# Single replacements in a minibinder against flagellar assembly factor FliW

Target, bacterial FliW: MKINTLQFGKLEYDENQIVKFPEGILGFEELKEYLLIKTDNELFYWLTSVDNPNVAFPLIGIRLIDSEFLEKPDSEAFGIVKLDKDPLNITVNLKAPVYINQEIKEGFQTVLDEDKYPVSYQLFKED

Starting minibinder, 64 residues: SMEDLVLTPEERREIQALRARLEEEFGVDFEKGEVGDVEDEEEFREAMAEAMDALLEVIKEKRQ

This is the structural model for those sequences.
């Protein structure tokens, strides 16, 4: 199977590489099937819709930001990154983490109740 | 616990320059998450990878 992505060009994938989101992602609930793409030595992943490859979410592992972040069993927690040309404006959504279980290829997004996890966490601060 | 990733002025300028190239050469609009018509997709991928690698290197340096 093939998709054409702008970030990575044409990608071939097997159906068993698809990560399913049965409830979708907030704002894109109709898109249920994604590829989780990481290039070597990058801390960022890209969650790219199979059905609409123009929809892609940059992800960062939340434990990189908060090493004590509580993850689900067998699932890694990611924050959706909002990129910007000024790195001080790059933010991570810690309020609505994306959980991915790579063993069973399933993911879901949930909204946390905790006050310390903002929607727009500033990833880089000024010196 | 959360520990801040603090940028030096030089790190910020370097990252901004790489990202400014994406806007100028490939029509990236970071606020809308859009990209212009890209004639050379391989060149765009390399520029995007370079911009993302610069972020990665800062993170790795600060987390060591």
């Amino acid at each position: 199977m093939k998709i054409n992505t702008l970030q990575f060009g044409k990608l071939e994938y097997d159906e068993n590489q698809i990560v399913k989101f049965p409830e979708g992602i907030l704002g894109f609930e109709e898109l249920k099937e994604y590829l989780l793409i990481k290039t070597d030595n990058e801390l960022f992943y890209w969650l790219t819709s199979v059905d609409n490859p123009n929809v892609a979410f940059p992800l960062i592992g939340i434990r990189l930001i908060d090493s004590e972040f509580l993850e689900k069993p067998d699932s890694e927690a990611f924050g959706i990154v909002k990129l910007d040309k000024d790195p001080l404006n790059i933010t991570v959504n810690l309020k609505a983490p994306v959980y991915i279980n790579q063993e069973i290829k399933e993911g879901f997004q949930t909204v946390l109740d905790e006050d310390k996890y903002p929607v727009s966490y500033q990833l880089f601060k000024e010196d | 616990s959360m520990e801040d990733l603090v940028l030096t002025p030089e790190e910020r300028r370097e990252i901004q320059a790489l990202r400014a190239r994406l806007e100028e050469e490939f029509g990236v609009d970071f606020e809308k998450g859009e990209v212009g018509d890209v004639e050379d997709e391989e060149e765009f991928r390399e520029a995007m990878a370079e911009a993302m690698d610069a972020l990665l290197e800062v993170i790795k340096e600060k987390r060591q």

The binder meets FliW with two helices and the loops that precede them. Its N-terminal loop runs beside target residues L123 to D127, and helix 1 lies against target D84 to L88. Helix 2 reaches from target L6 and F8 across a largely hydrophobic surface that includes L43, F44, L64, I90 and F124. All structures and binding outcomes here come from computation, and none has been measured.

## Step 1: L56→A

Binder L56, in helix 2, rests against target N41 and L43. With alanine here, predicted binding is much stronger. A56 keeps both neighbours and adds target F44, while binder K60 gains a hydrogen bond to the backbone of target N41. Leucine is probably too bulky for this spot, and a methyl group may let the helix settle more closely. This variant becomes the best design so far.

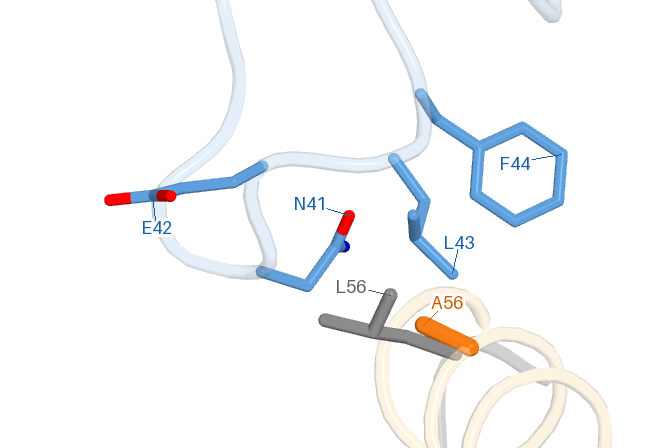
L56→A beside target N41, L43 and F44, with the old side chain gray, the new one orange and target residues blue. Here and below, any dashes link polar atoms that lie close in one sampled model; the description keeps to bonds found in a majority of the models.

## Step 2: K60→R

One turn along helix 2, K60 touches target L43 and hydrogen bonds to the backbone of target N41. Arginine leaves predicted binding about the same. R60 makes the same contacts, which suggests that either long, positively charged side chain can serve. K60 stays.

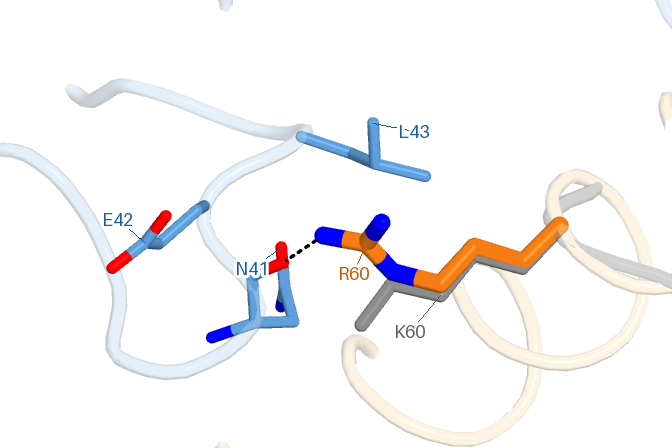
K60→R with target N41, E42 and L43.

## Step 3: E23→W

E23, in helix 1, lies against target K85 and forms a salt bridge with it. Predicted binding is weaker after the replacement. W23 contacts target D84 and K85 but cannot form the salt bridge, and binder F30 loses its contacts with those same residues. The large indole may displace its neighbour as well as removing a useful charge pair. E23 is retained.

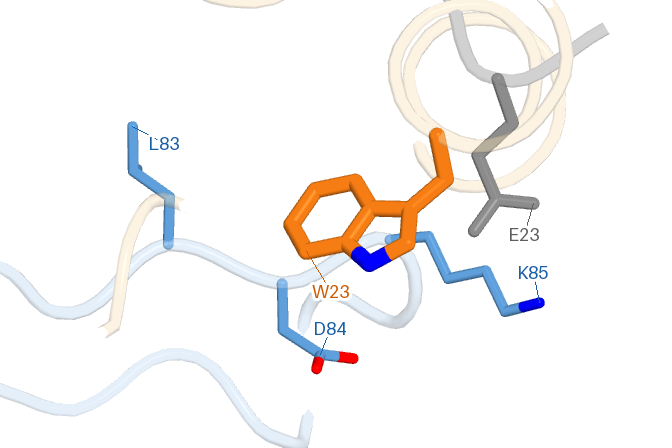
E23→W next to target L83, D84 and K85.

## Step 4: D53→T

In helix 2, D53 makes a hydrogen bond to target N41. The threonine variant is predicted to bind about as well as the best design so far. T53 only grazes N41, so the lost hydrogen bond seems to contribute little, perhaps because water can satisfy the same groups. The replacement is not carried forward.

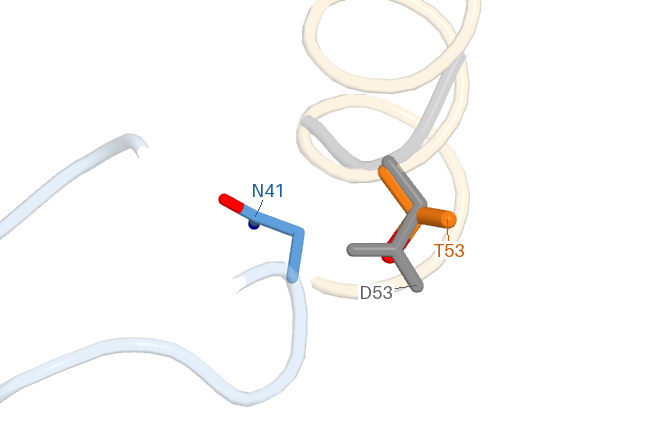
D53→T and target N41.

## Step 5: M2→I

M2, in the binder's N-terminal loop, lies among target I65, D66, K116, Y117 and Y121. Predicted binding holds steady with isoleucine. The shorter, branched side chain keeps target D66, K116 and Y121 but no longer reaches I65 or Y117. Partial coverage of this patch appears to be enough. The design keeps M2.

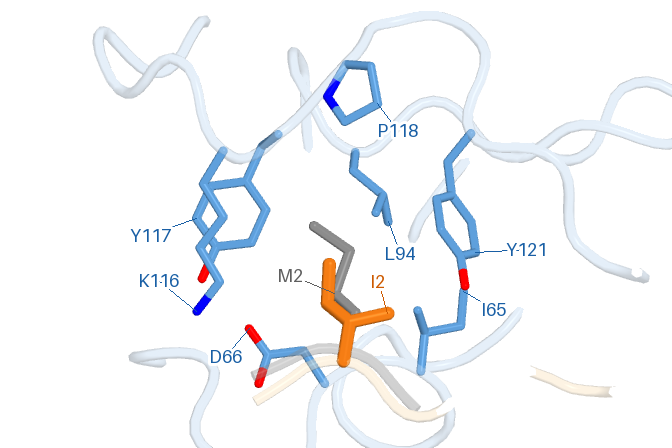
M2→I among target I65, D66, K116, Y117 and Y121.

## Step 6: L7→F

Binder L7, in the loop before helix 1, sets its side chain against target P87 and F124, while its backbone hydrogen bonds to the backbones of target K125 and D127. Phenylalanine makes predicted binding much weaker. F7 still touches P87 and F124 and adds target L88, but the backbone bond to D127 is gone, and binder R12 loses contact with target P87. The ring probably needs more room than the site offers and pushes the loop away from its backbone partner. L7 stays.

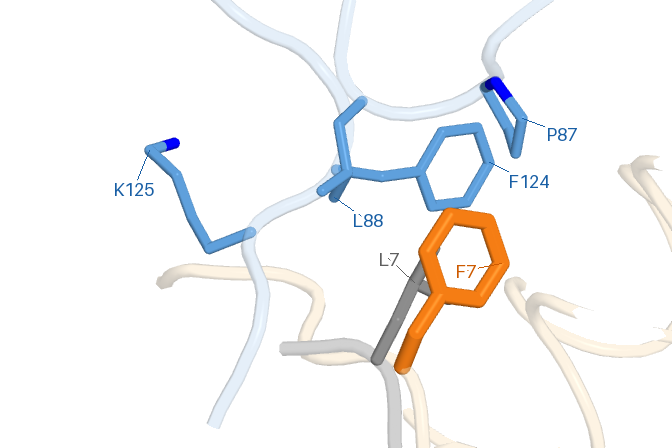
L7→F with target P87, L88, F124 and K125.

## Step 7: D4→E

In the same binder loop, D4 leans on target K125 and forms a salt bridge to it. There is no real change in predicted binding. E4 stays in contact with K125, although the salt bridge is no longer present. That particular pairing looks dispensable, at least while a negative charge remains nearby. D4 is kept.

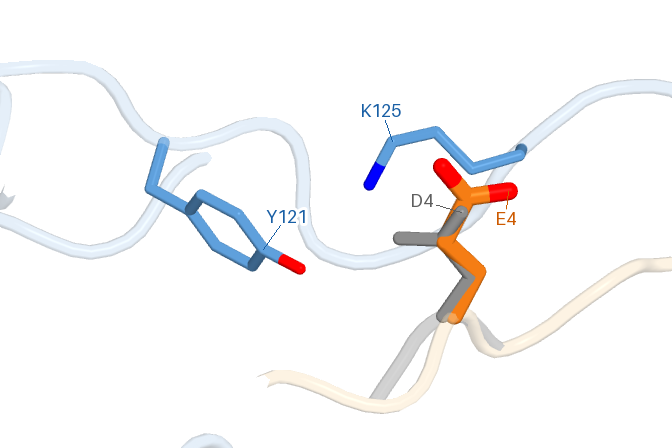
D4→E near target Y121 and K125.

## Step 8: D53→L

This replacement puts a hydrophobic side chain where D53 of helix 2 hydrogen bonds to target N41. Predicted binding comes out about level. L53 rests against N41 without the hydrogen bond, which, like the threonine result, suggests that the position does not need its charge. The best design so far is unchanged.

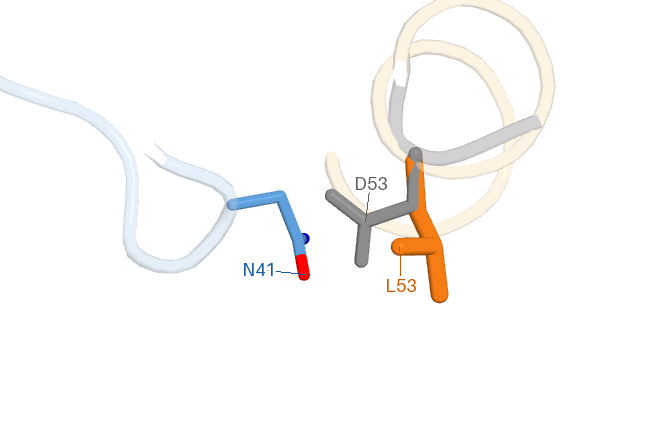
D53→L beside target N41.

## Step 9: D4→W

Loop residue D4, the salt bridge partner of target K125, now becomes tryptophan. The result is weaker predicted binding. W4 has no contact with K125 and only brushes target Y121. Glutamate also gives up the salt bridge, at no apparent cost, so the likelier causes are the complete loss of contact with K125, the missing negative charge or the bulk of the ring. D4 remains.

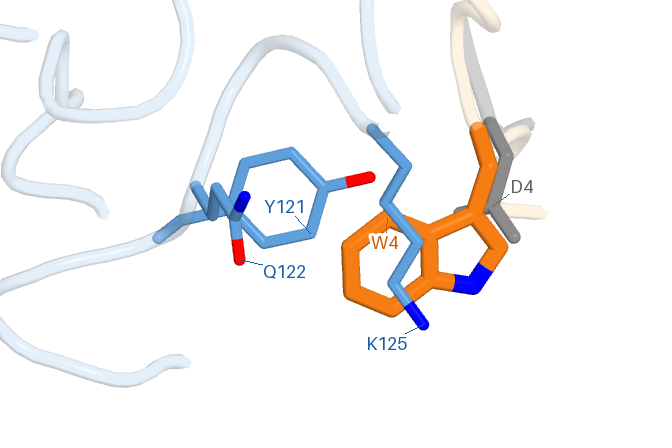
D4→W with target Y121, Q122 and K125.

## Step 10: F30→Y

F30, in the loop between the binder's helices, contacts target L83, D84 and K85. Predicted binding is stronger with tyrosine. Y30 keeps D84 and K85 and gives up L83, while binder R19 picks up target L83 and binder A20 meets target K85. A hydroxyl may suit this charged loop and let helix 1 fit more snugly, but no new hydrogen bond to the target appears, so the reason is uncertain. The best design so far now carries both A56 and Y30.

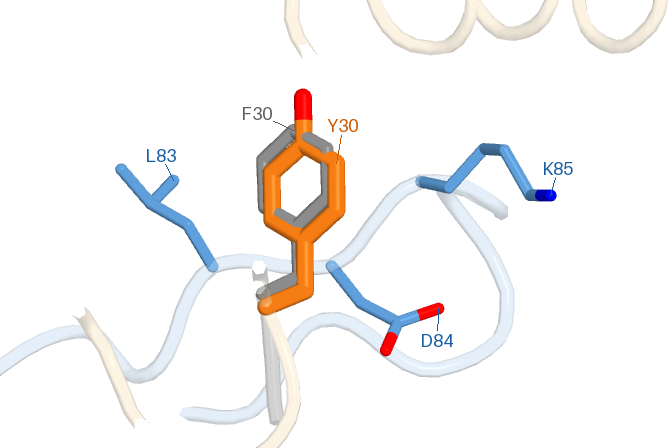
F30→Y against target L83, D84 and K85.

## Step 11: R45→N

R45, early in helix 2, stretches along target L6, Q7, F8 and G9. Asparagine makes little difference to predicted binding. N45 hydrogen bonds to the backbone of target L6, Q7 and G9 and still touches F8, but binder V38, E41 and F44 all lose contact with target L6. The polar gains and packing losses may cancel. R45 is retained.

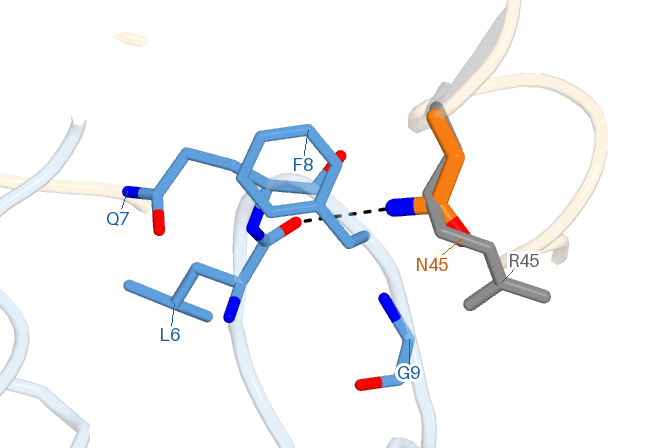
R45→N along target L6, Q7, F8 and G9.

## Step 12: D53→Y

With Y30 in place, binder D53 still hydrogen bonds to target N41. Tyrosine at position 53 leaves predicted binding essentially where it is. The ring makes only glancing contact with N41, and it probably has open space around it, since its bulk brings no apparent penalty. D53 stays.

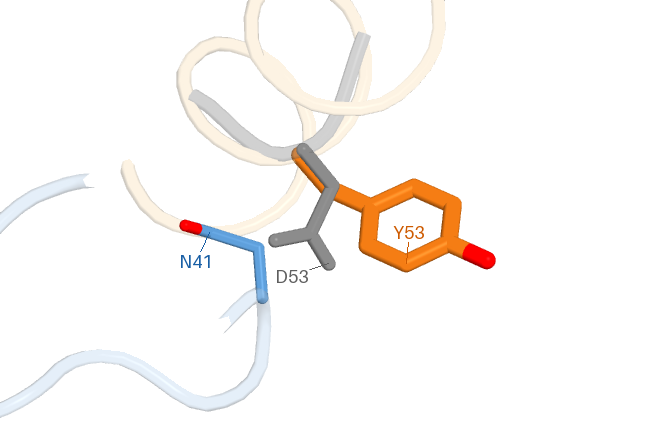
D53→Y near target N41.

## Step 13: D53→L

Leucine again replaces D53, the hydrogen bond partner of target N41, this time in the design containing Y30. Predicted binding is neither stronger nor weaker to any clear degree. L53 just skims N41, a lighter contact than in step 8. In both backgrounds the position seems peripheral, and the replacement is not adopted.

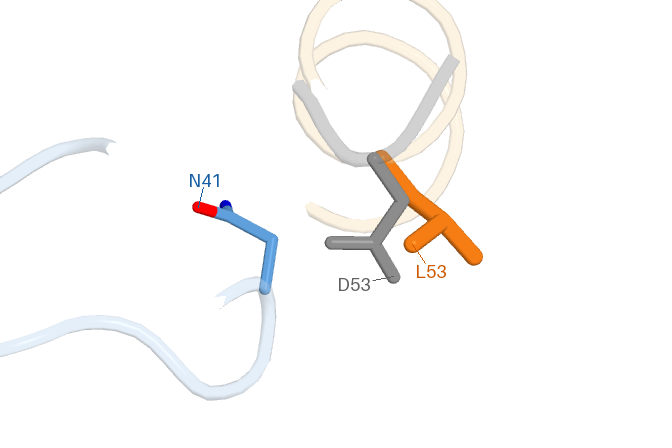
D53→L with target N41.

## Step 14: R45→I

A short, branched hydrocarbon takes the place of helix 2 residue R45, which spans target L6 to G9. The variant is on a par with the best design so far in predicted binding. I45 reaches only target Q7 and F8, and binder V35, V38 and E41 lose contact with target L6. No new hydrogen bonds offset these losses, so the contacts shed at this end of the site probably matter little. R45 remains.

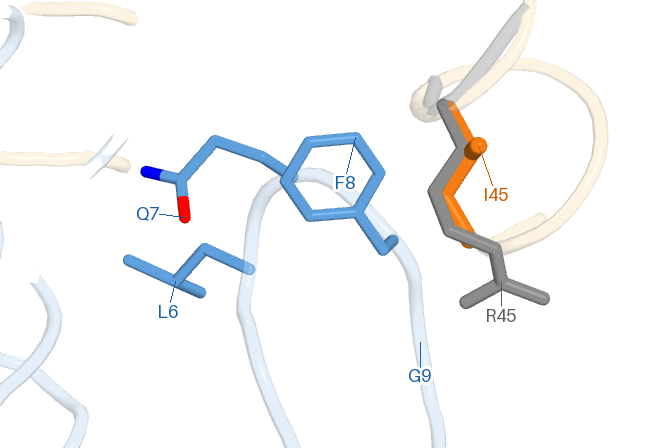
R45→I beside target L6, Q7, F8 and G9.

## Step 15: L55→F

L55, in helix 2, sits among the hydrophobic side chains of target F44, I90 and F124. Predicted binding becomes much weaker. F55 keeps all of these neighbours and adds target L83, so the contacts alone do not explain the drop. A plausible reading is that leucine already fills the space and a rigid, wider ring strains the fit. The design keeps L55.

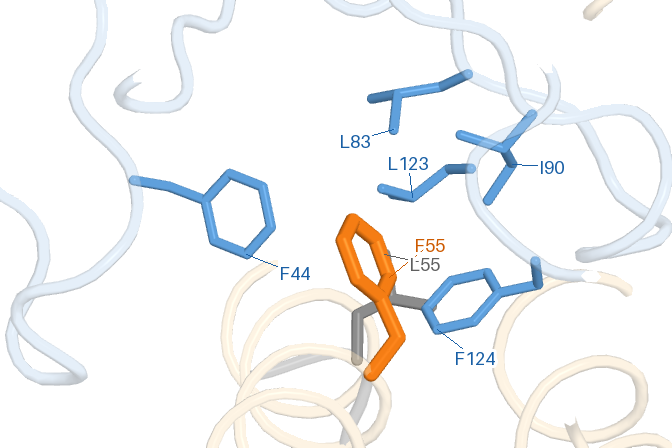
L55→F among target F44, L83, I90 and F124.

## Step 16: R19→H

From helix 1, R19 lies along target L83 and K85 and hydrogen bonds to the backbone of target D84. Histidine gives weaker predicted binding. H19 touches only K85, and binder Q16 and A20 lose their contacts with that lysine, although binder Y30 gains target L83. Histidine is probably too short to reach the backbone carbonyl, leaving helix 1 less firmly seated. R19 stays.

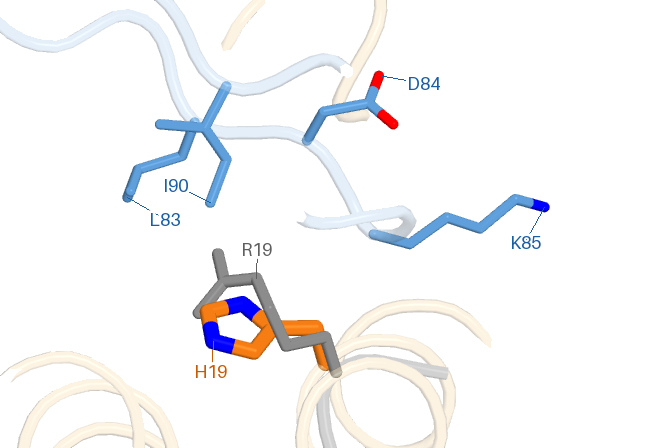
R19→H with target L83, D84, K85 and I90.

## Step 17: M52→L

M52, in helix 2, contacts target F44, W46 and L83. With leucine, predicted binding is about unchanged. L52 keeps only target F44, which suggests that a hydrophobic contact there is sufficient and methionine's extra reach adds little. M52 is kept.

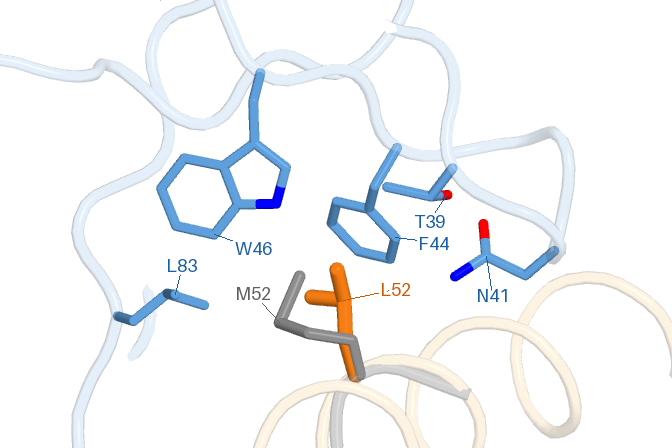
M52→L near target F44, W46 and L83.

## The resulting design

The best design overall is the one from step 10, carrying L56→A and F30→Y. Its predicted binding is much stronger than that of the starting design, and its interface is modelled with confidence.

Final sequence: SMEDLVLTPEERREIQALRARLEEEFGVDYEKGEVGDVEDEEEFREAMAEAMDALAEVIKEKRQ

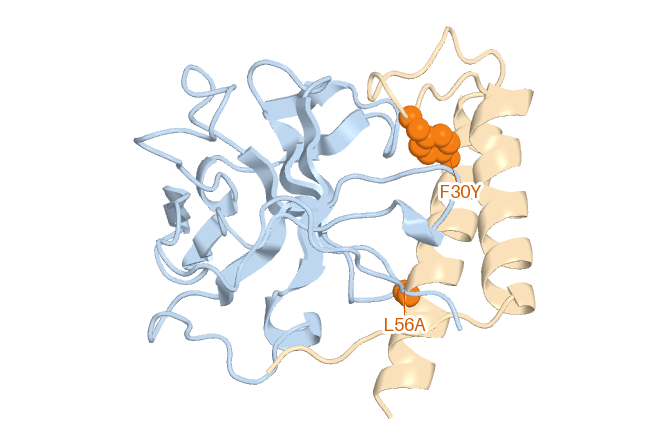
The whole complex, with FliW pale blue, the binder pale orange and the side chains from L56→A and F30→Y as orange spheres.

## What FliW wants from a binder

The predictions favor closely matched side chain sizes on the target's hydrophobic surface. Binder L7 and L55, both against target F124, appear to anchor the interface, and phenylalanine at either makes predicted binding much weaker even though it touches more of the target. Binder position 56, facing target N41, L43 and F44, does far better with alanine than with leucine.

Around target L83 to K85, the predictions favor side chains that combine packing with a polar group: arginine at binder position 19 to reach the target backbone, glutamate at 23 to pair with the lysine, and tyrosine at 30. Near target K125, either acidic residue serves at binder position 4.

Binder positions 2, 45, 52, 53 and 60 tolerate the replacements tried without a predicted gain, though 2, 52 and 60 are tested only with similar residues. The changes to avoid, according to the predictions, are extra bulk at binder positions 7, 55 and 56, tryptophan in place of the acids at 4 and 23, and replacements that break the hydrogen bonds to the target backbone at D84 or D127.